# Antibody variants against a Pseudomonadota carrier domain

A methionine at the very start of the target chain lies against both the heavy and light chains of the starting antibody Fv. The target is a carrier domain-containing protein from Pseudomonadota, and the site joins this N-terminus with neighboring helices, a loop and the C-terminal tail. All structures and effects on binding described here are computed, so they are presumably reasonable guesses rather than measurements.

Target: MSRDTLRDTVTDAILAVAPEADLDALPPGRPWREQLEIDSFDFLNILVDLEKRLGVSVPESDYHELETLQGLLDYLERRLTG

Starting design: VH: QVQLQESGPGLVKPSETLSLTCTVSGFSVNEYVWHWVRQAPGKGLEWLGVILSNGKTDYNTPFTSRLTISVDTSKNQFSLKLSSVTAADTAVYYCARIYDSYLDHWGQGTLVTVSS VL: EIVLTQSPDFQSVTPKEKVTITCRASQSVSDNLHWYQQKPDQSPKLLIKHASTLASGIPSRFSGSGSGTDFTLTINSLEAEDAATYYCQQQDLFLITFGQGTKLEIK

Predicted structure:
């Protein structure tokens, strides 16, 4: 199982909330929530969905690490690895 | 509350397929990450494989040719099939859920004996 | 693959003594190492999560320490009911490995 599986899982969770998003066009180092017009409510729903898909709960104190798509993926990989 | 229960035949003949089912209560089986673990009599815990909510699986290397893990969402179950069994596959089989890197829920375990 | 090696494999112990069990990982696992207790004919029971956090309902005589590659489970005043086999466990993405186990018996 690879980081590509993790990326696909995150992509699916974002698309479940924002189905018209073009994540392939989104630079991974740029703020993804603002670019996709994802509000605070949608953001929390994405994190709840990711908890169900990956078994990782993100505490609010860590939200600052999730501003970019790259940051979100790096955070989740760290939580799944150590 | 999440509960896991293994079920299946307790006796399997050599060269046949061992087939077990884990019934999940309290959550949907197609949400979360599910594992199979076994323990031969007097031996340690041995991880067998995992199934993700999207249906992707991964197996411990010795089992890649013989093991299949699958999910049945209509019954809220996930299952294990291990083909071509020998006496070495005699073990207690556990299903479990992983959460935050640790296995937070385990079934009670079911003994499967491989014998003529 | 990350290999977890426990020491000792077996220890005969006297009640009220301090017992120390170690787990060494072949690569750093940060603090994502967990400990389980298994008594005969039972499922494993979570004792310690993330190296040092006691699981719910676990007596305070159990403690864990370590980070990276070297981890320790300590029972500060052994009770007869602590005779069991102990396992460490880690996750690497979606893969799990267990240590080989440490069996504690009462003298």
């Amino acid at each position: 199982m690879s980081r590509d599986t993790l990326r696909d899982t995150v992509t699916d969770a974002i698309l479940a909330v924002a189905p018209e998003a073009d994540l392939d066009a989104l630079p991974p180092g740029r703020p993804w929530r603002e670019q996709l017009e994802i509000d605070s409510f949608d953001f929390l729903n994405i994190l709840v969905d990711l908890e169900k898909r990956l078994g990782v709960s993100v505490p609010e104190s860590d939200y600052h690490e999730l501003e970019t798509l790259q940051g979100l993926l790096d955070y989740l990989e760290r939580r799944l690895t150590g | 509350q999440v509960q896991l229960q293994e079920s299946g035949p307790g006796l399997v003949k050599p060269s046949e397929t061992l087939s077990l089912t884990c019934t999940v209560s309290g959550f949907s089986v197609n949400e979360y990450v599910w594992h199979w673990v076994r323990q031969a009599p007097g031996k340690g815990l041995e991880w067998l494989g995992v199934i993700l909510s999207n249906g992707k699986t991964d197996y411990n290397t010795p089992f890649t040719s013989r093991l299949t893990i699958s999910v049945d969402t209509s019954k809220n179950q996930f299952s294990l099939k291990l083909s071509s069994v020998t006496a070495a596959d005699t073990a207690v089989y556990y299903c479990a859920r992983i959460y935050d890197s640790y296995l937070d829920h385990w079934g009670q375990g079911t003994l499967v004996t491989v014998s003529s | 693959e990350i290999v977890l090696t426990q020491s000792p494999d077996f220890q005969s112990v006297t009640p009220k003594e301090k017992v120390t069990i170690t787990c060494r990982a072949s690569q750093s696992v940060s603090d994502n190492l967990h400990w389980y207790q298994q008594k005969p004919d039972q499922s494993p029971k979570l004792l310690i999560k993330h190296a040092s956090t006691l699981a719910s309902g676990i007596p305070s005589r159990f403690s864990g320490s370590g980070s990276g590659t070297d981890f320790t489970l300590t029972i500060n005043s052994l009770e007869a009911e602590d005779a069991a086999t102990y396992y460490c466990q880690q996750q690497d993405l979606f893969l799990i490995t267990f240590g080989q186990g440490t069996k504690l018996e009462i003298k």

Numbering is sequential along each chain. Each variant is made from and compared with the current lead, initially the starting design.

## CDR-H3 and the target's C-terminal end

Asparagine in place of heavy-chain Asp100, in CDR-H3, is favored by the calculation and becomes the current lead. Both residues form a backbone hydrogen bond with target Gly55. The amide trades a salt bridge to target Arg79 for a hydrogen bond and also bonds to the backbone and side chain of target Ser57. Its ability to donate as well as accept probably outweighs losses elsewhere: the salt bridge from heavy-chain Lys56 to target Asp8, and the bond from light-chain Asn32 to the target's Arg79 backbone.

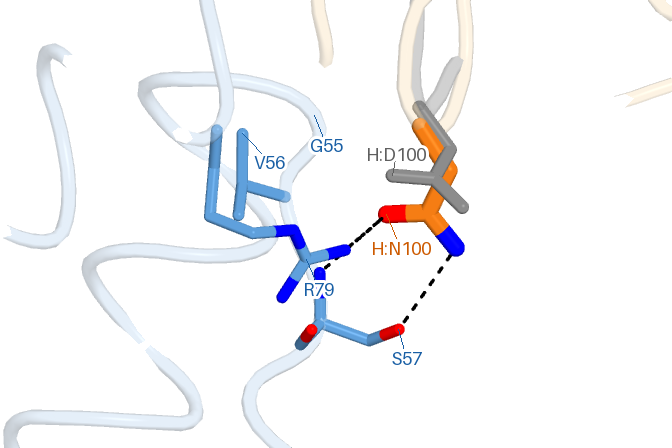
Asparagine (orange) in place of heavy-chain Asp100 (gray), with target Gly55, Val56, Ser57 and Arg79 in blue. In every panel, a dashed line is a polar contact in that particular model; the text goes by what most predictions agree on, which may be fewer bonds.

With glycine in place of light-chain Ser30, in CDR-L1, the calculation is essentially indifferent, and serine stays. Serine rests against the target's terminal Gly82, which glycine only grazes, suggesting that this contact contributes little.

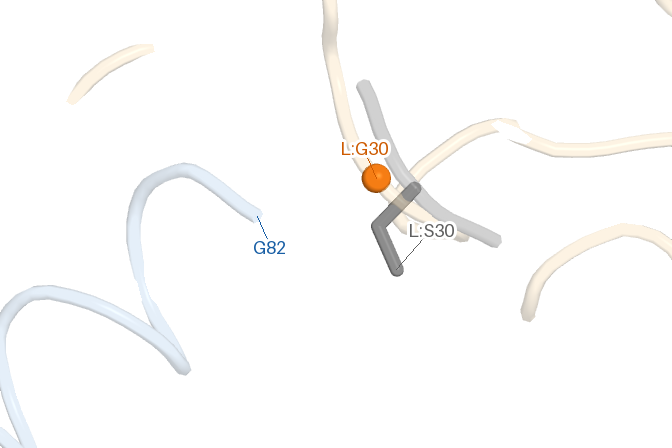
Glycine in place of light-chain Ser30, beside target Gly82.

Asparagine in place of heavy-chain Tyr99, in CDR-H3, is disfavored and set aside. Tyrosine hydrogen-bonds to target Glu51 and lies against both it and Gly55. Asparagine only brushes these and target Val56, apparently lacking the ring's reach and surface.

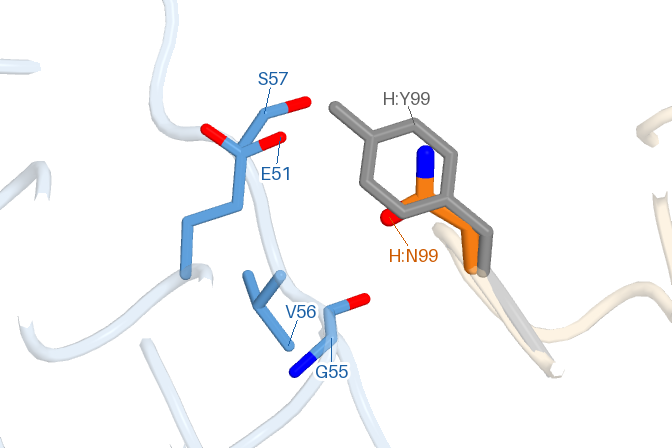
Asparagine in place of heavy-chain Tyr99, with target Glu51, Gly55, Val56 and Ser57.

## CDR-H1 at target Lys52 and Leu54

Alanine in place of heavy-chain Val33 is strongly disfavored, so valine stays. Valine makes a hydrophobic contact with target Leu54, whereas the alanine variant cannot be placed reliably on the target. A lone methyl group may leave this spot underfilled.

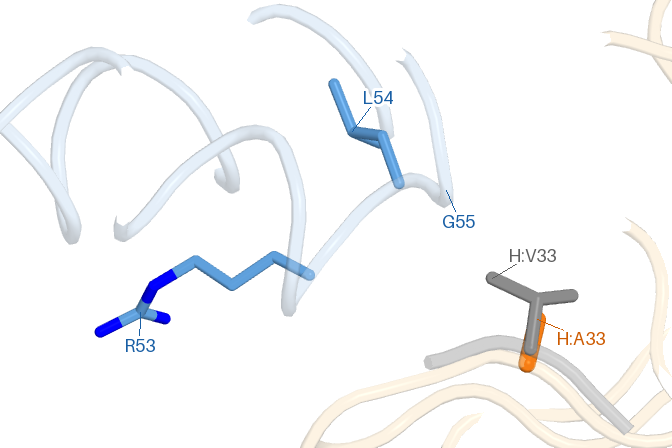
Alanine in place of heavy-chain Val33, overlaid on the earlier pose with target Arg53, Leu54 and Gly55.

When leucine stands in place of heavy-chain Glu31, the calculation disfavors it heavily, and the current lead holds. Glutamate lies along target Lys52 and forms a salt bridge with it. Leucine cannot pair with that charge, a plausible cause, though the variant's predicted position is too uncertain to inspect.

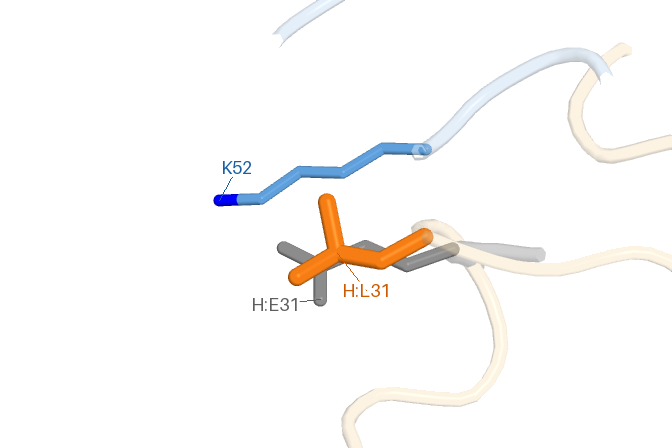
Leucine in place of heavy-chain Glu31, overlaid on the earlier pose with target Lys52.

## CDR-L3 around target Leu80

Methionine in place of light-chain Gln91 is disfavored by a wide margin and dropped. Glutamine sits against target Leu80, and no dependable complex emerges with methionine. That contact alone does not explain why a hydrophobic replacement fares so poorly.

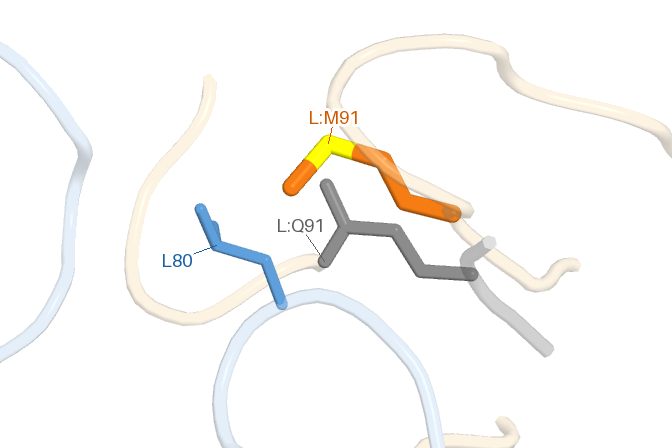
Methionine in place of light-chain Gln91, beside target Leu80.

Putting isoleucine in place of light-chain Phe94 gives a strongly disfavored variant, which is not kept. The ring touches target Met1, Thr5, Leu54 and Leu80, spanning segments far apart in sequence. Isoleucine leaves the binding mode unresolved, perhaps because a smaller, branched side chain cannot cover the same patch.

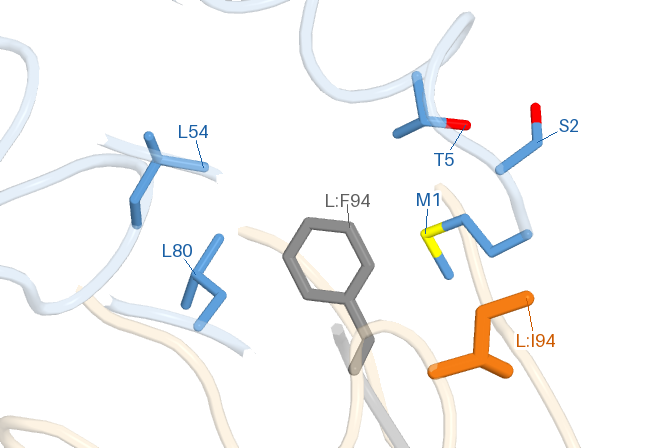
Isoleucine in place of light-chain Phe94, overlaid on the earlier pose with target Met1, Thr5, Leu54 and Leu80.

Glutamine in place of light-chain Leu93 is sharply disfavored, and leucine remains. Leucine contacts target Ser2, Glu77 and Thr81 while its backbone hydrogen-bonds to that of Leu80. The variant has no trustworthy placement, which suggests that leucine's nonpolar bulk helps seat the loop.

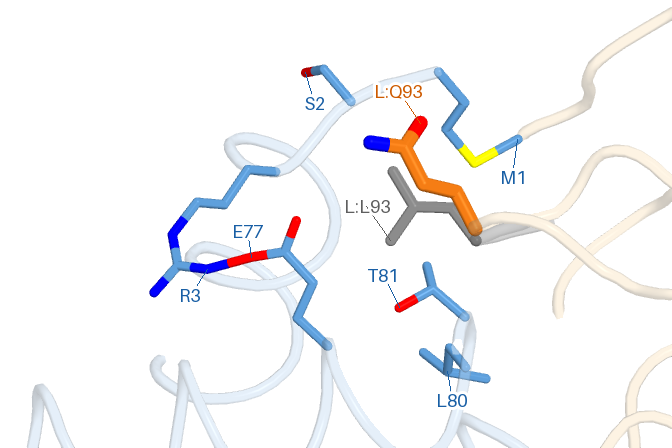
Glutamine in place of light-chain Leu93, overlaid on the earlier pose with target Ser2, Glu77, Leu80 and Thr81.

## Heavy-chain loops near target Arg79, Leu54 and Gly55

Glycine in place of heavy-chain Ser101, in CDR-H3, is favored and carried forward alongside Asn100. Serine hydrogen-bonds to the backbone of target Arg79, while glycine makes no consistent contact. The contacts do not explain the gain, though glycine may let the loop adopt a more comfortable conformation.

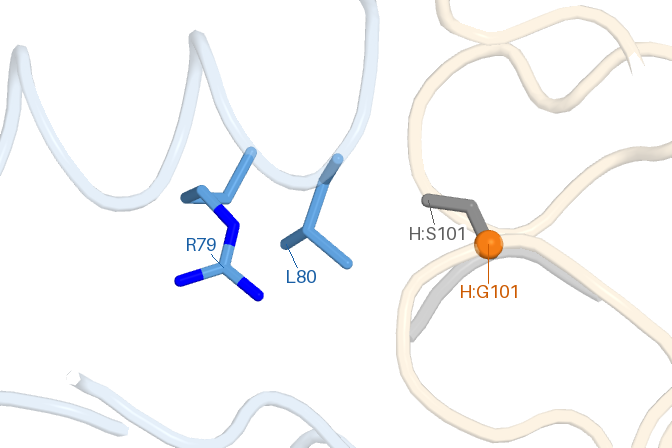
Glycine in place of heavy-chain Ser101, with target Arg79 and Leu80.

With tyrosine in place of heavy-chain Val33, the variant is heavily disfavored and discarded. Valine's fit against target Leu54 gives way to an uncertain complex. The ring probably crowds the site, and together with the alanine result this points to a narrow size preference.

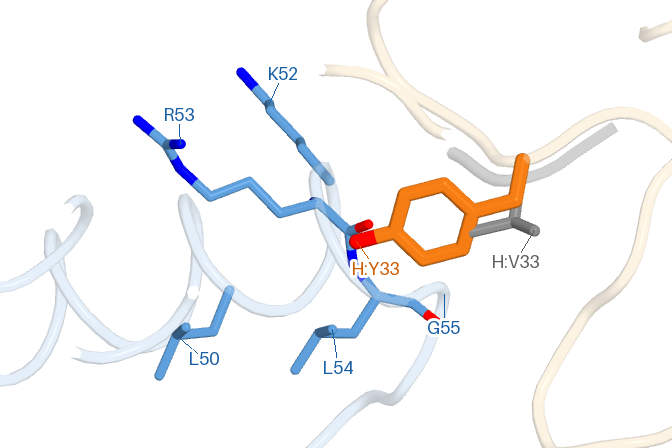
Tyrosine in place of heavy-chain Val33, overlaid on the earlier pose with target Lys52, Arg53, Leu54 and Gly55.

Valine in place of heavy-chain Ile98, in CDR-H3, is neither favored nor disfavored, leaving the current lead unchanged. Either residue just skims target Gly55. Light-chain Leu93 gains contact with target Met1 and Leu80, while heavy-chain Asp58 loses target Met1, and light-chain Gln91 and Phe94 lose target Leu80 and Thr5, respectively. These shifts may roughly cancel.

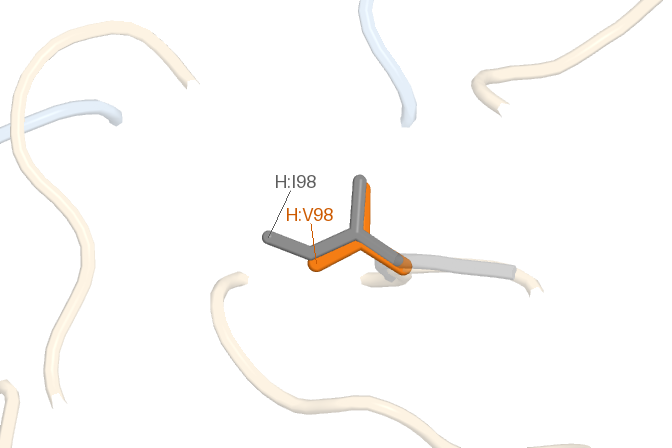
Valine in place of heavy-chain Ile98, with no target residue near enough to draw.

## Contacts around target Leu80 and Glu51

Glycine in place of light-chain Leu93 is strongly disfavored and not adopted. In the current lead, leucine meets target Ser2 and Thr81 and keeps its backbone bond to Leu80. With glycine, the antibody's position is in doubt. Since glycine and glutamine could both form that bond in principle, the leucine side chain seems to matter.

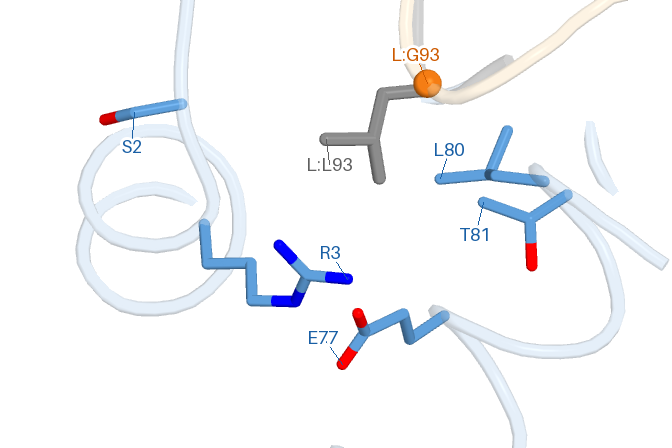
Glycine in place of light-chain Leu93, overlaid on the earlier pose with target Ser2, Leu80 and Thr81.

Given tryptophan in place of heavy-chain Tyr32, in CDR-H1, the calculation favors the mutation, and it joins the current lead. Both aromatics lie against target Glu51 and Lys52 and make a backbone hydrogen bond with Lys52. The larger ring may cover those side chains better, but the unchanged contacts cannot establish this.

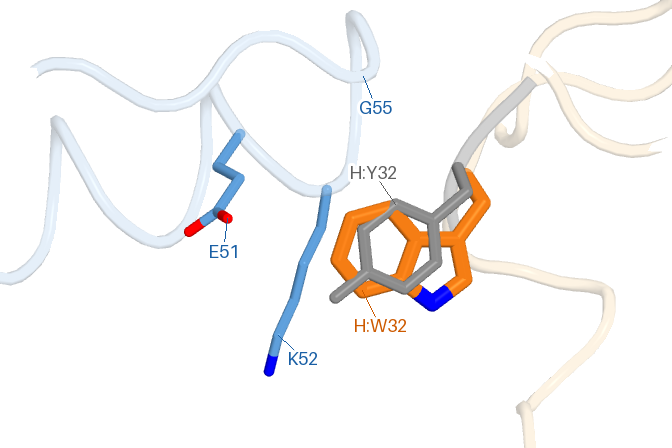
Tryptophan in place of heavy-chain Tyr32, with target Glu51, Lys52 and Gly55.

Valine in place of light-chain Gln91 is greatly disfavored, so glutamine stays. Its contact with target Leu80 cannot be followed into the poorly defined variant complex. As methionine fares similarly, the polar amide may help organize the antibody's own loops.

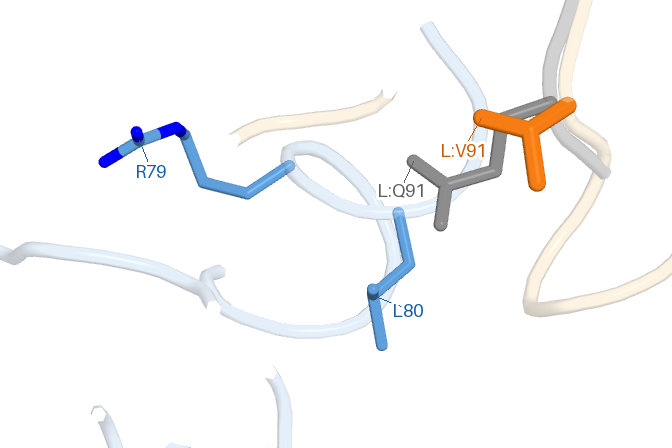
Valine in place of light-chain Gln91, overlaid on the earlier pose with target Arg79 and Leu80.

Arginine in place of heavy-chain Tyr99 is disfavored by the calculation and left out. It forms a salt bridge with target Glu51 but gives up tyrosine's packing against Glu51 and Gly55. As with asparagine, losing the ring's surface is the likely cost, and a complementary charge does not appear to repay it.

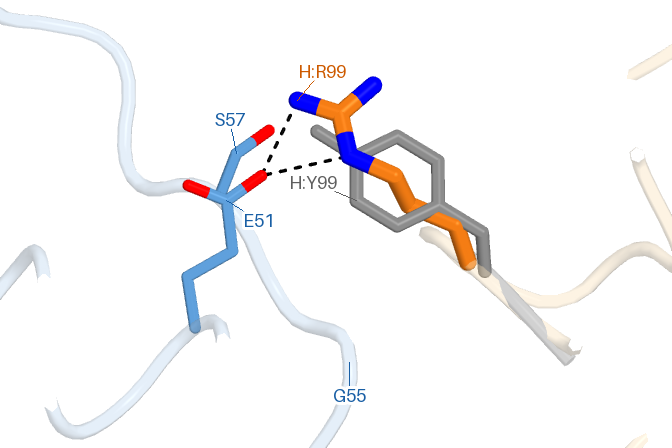
Arginine in place of heavy-chain Tyr99, with target Glu51, Gly55 and Ser57.

## CDR-H2 and CDR-L1 at the target's termini

A variant with valine in place of heavy-chain Asp58, in CDR-H2, is strongly disfavored and dropped. Aspartate rests against target Met1, whereas valine yields no reliable arrangement. In the starting design the aspartate also hydrogen-bonds to the Met1 backbone, so its carboxylate may suit the target's N-terminus.

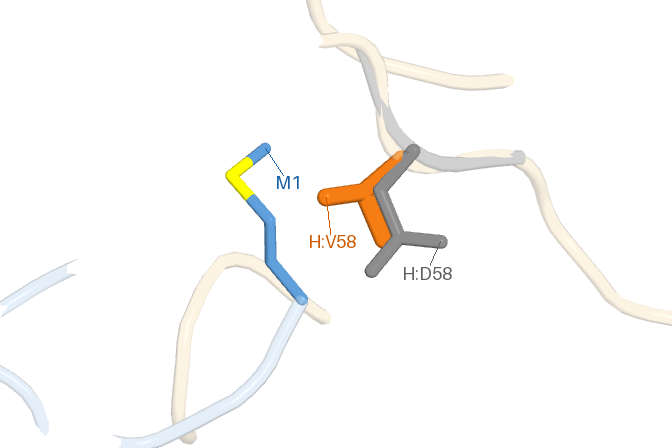
Valine in place of heavy-chain Asp58, overlaid on the earlier pose with target Met1.

Histidine in place of light-chain Val29, in CDR-L1, comes out about even and is not carried forward. It settles against target Thr81 and Gly82, which valine scarcely reaches. Light-chain Ser30 and Gln90 gain hydrogen bonds to the backbone of this tail, and Gln90 also leans on it, but light-chain Ser30, Asn32 and Leu93 lose their packing there. The tail seems to exchange partners with little net effect.

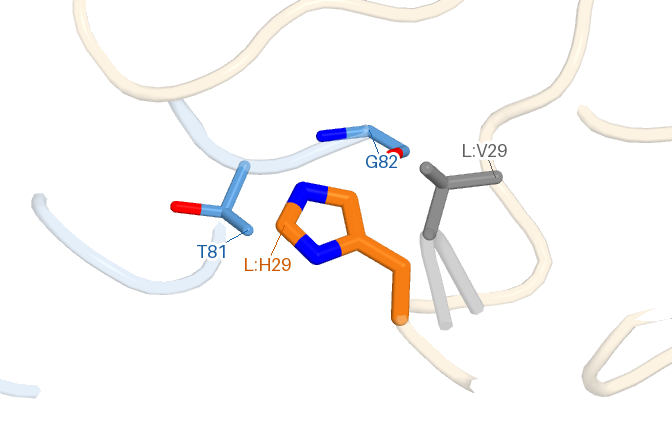
Histidine in place of light-chain Val29, with target Thr81 and Gly82.

Serine in place of heavy-chain Asp58 is disfavored by a large margin, and aspartate stays. Serine does not maintain the contact with target Met1, and light-chain Phe94 loses target Thr5. Neither a hydroxyl nor valine's hydrocarbon substitutes, so aspartate's charge or shape probably counts.

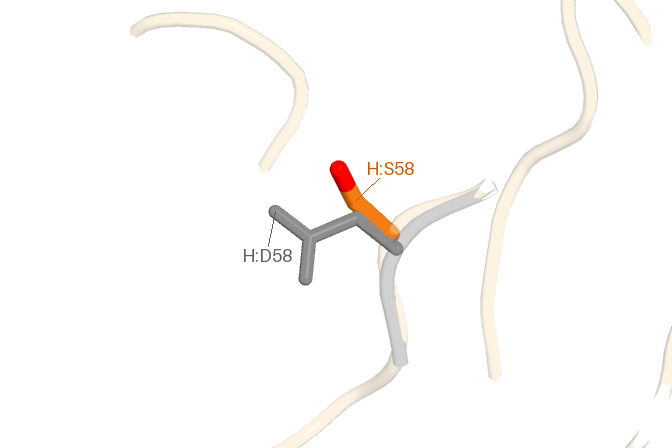
Serine in place of heavy-chain Asp58, with the earlier binder overlaid on the new pose and no target residue near enough to draw.

## The interface as a whole

The best design overall has tryptophan in place of Tyr32, asparagine in place of Asp100 and glycine in place of Ser101, all heavy-chain mutations. The calculation strongly favors it over the start and predicts its interface with confidence.

Final design: VH: QVQLQESGPGLVKPSETLSLTCTVSGFSVNEWVWHWVRQAPGKGLEWLGVILSNGKTDYNTPFTSRLTISVDTSKNQFSLKLSSVTAADTAVYYCARIYNGYLDHWGQGTLVTVSS VL: EIVLTQSPDFQSVTPKEKVTITCRASQSVSDNLHWYQQKPDQSPKLLIKHASTLASGIPSRFSGSGSGTDFTLTINSLEAEDAATYYCQQQDLFLITFGQGTKLEIK

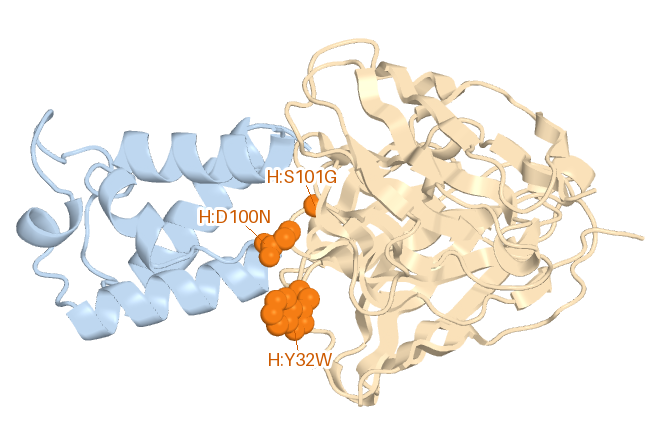
The final complex, with the target pale blue, the binder pale orange and side chains that differ from the start as orange spheres.

The predictions favor a closely fitted hydrophobic center: light-chain Phe94 across target Met1, Thr5, Leu54 and Leu80, heavy-chain Val33 against target Leu54, and light-chain Leu93 between the target's termini. Around target Glu51 they favor aromatic rings, with tryptophan at heavy-chain 32 and tyrosine at 99. In CDR-H3 they prefer a neutral amide at 100, bonding to target Ser57 and Arg79, followed by glycine.

They also favor keeping heavy-chain Glu31 at target Lys52, heavy-chain Asp58 at target Met1 and light-chain Gln91 at target Leu80. They argue against making these polar positions hydrophobic, shortening heavy-chain Asp58, resizing heavy-chain Val33, trimming light-chain Leu93 or Phe94, or trading the heavy-chain Tyr99 ring for a salt bridge. Heavy-chain 98 and light-chain 29 and 30 tolerate the mutations tried, with no predicted gain.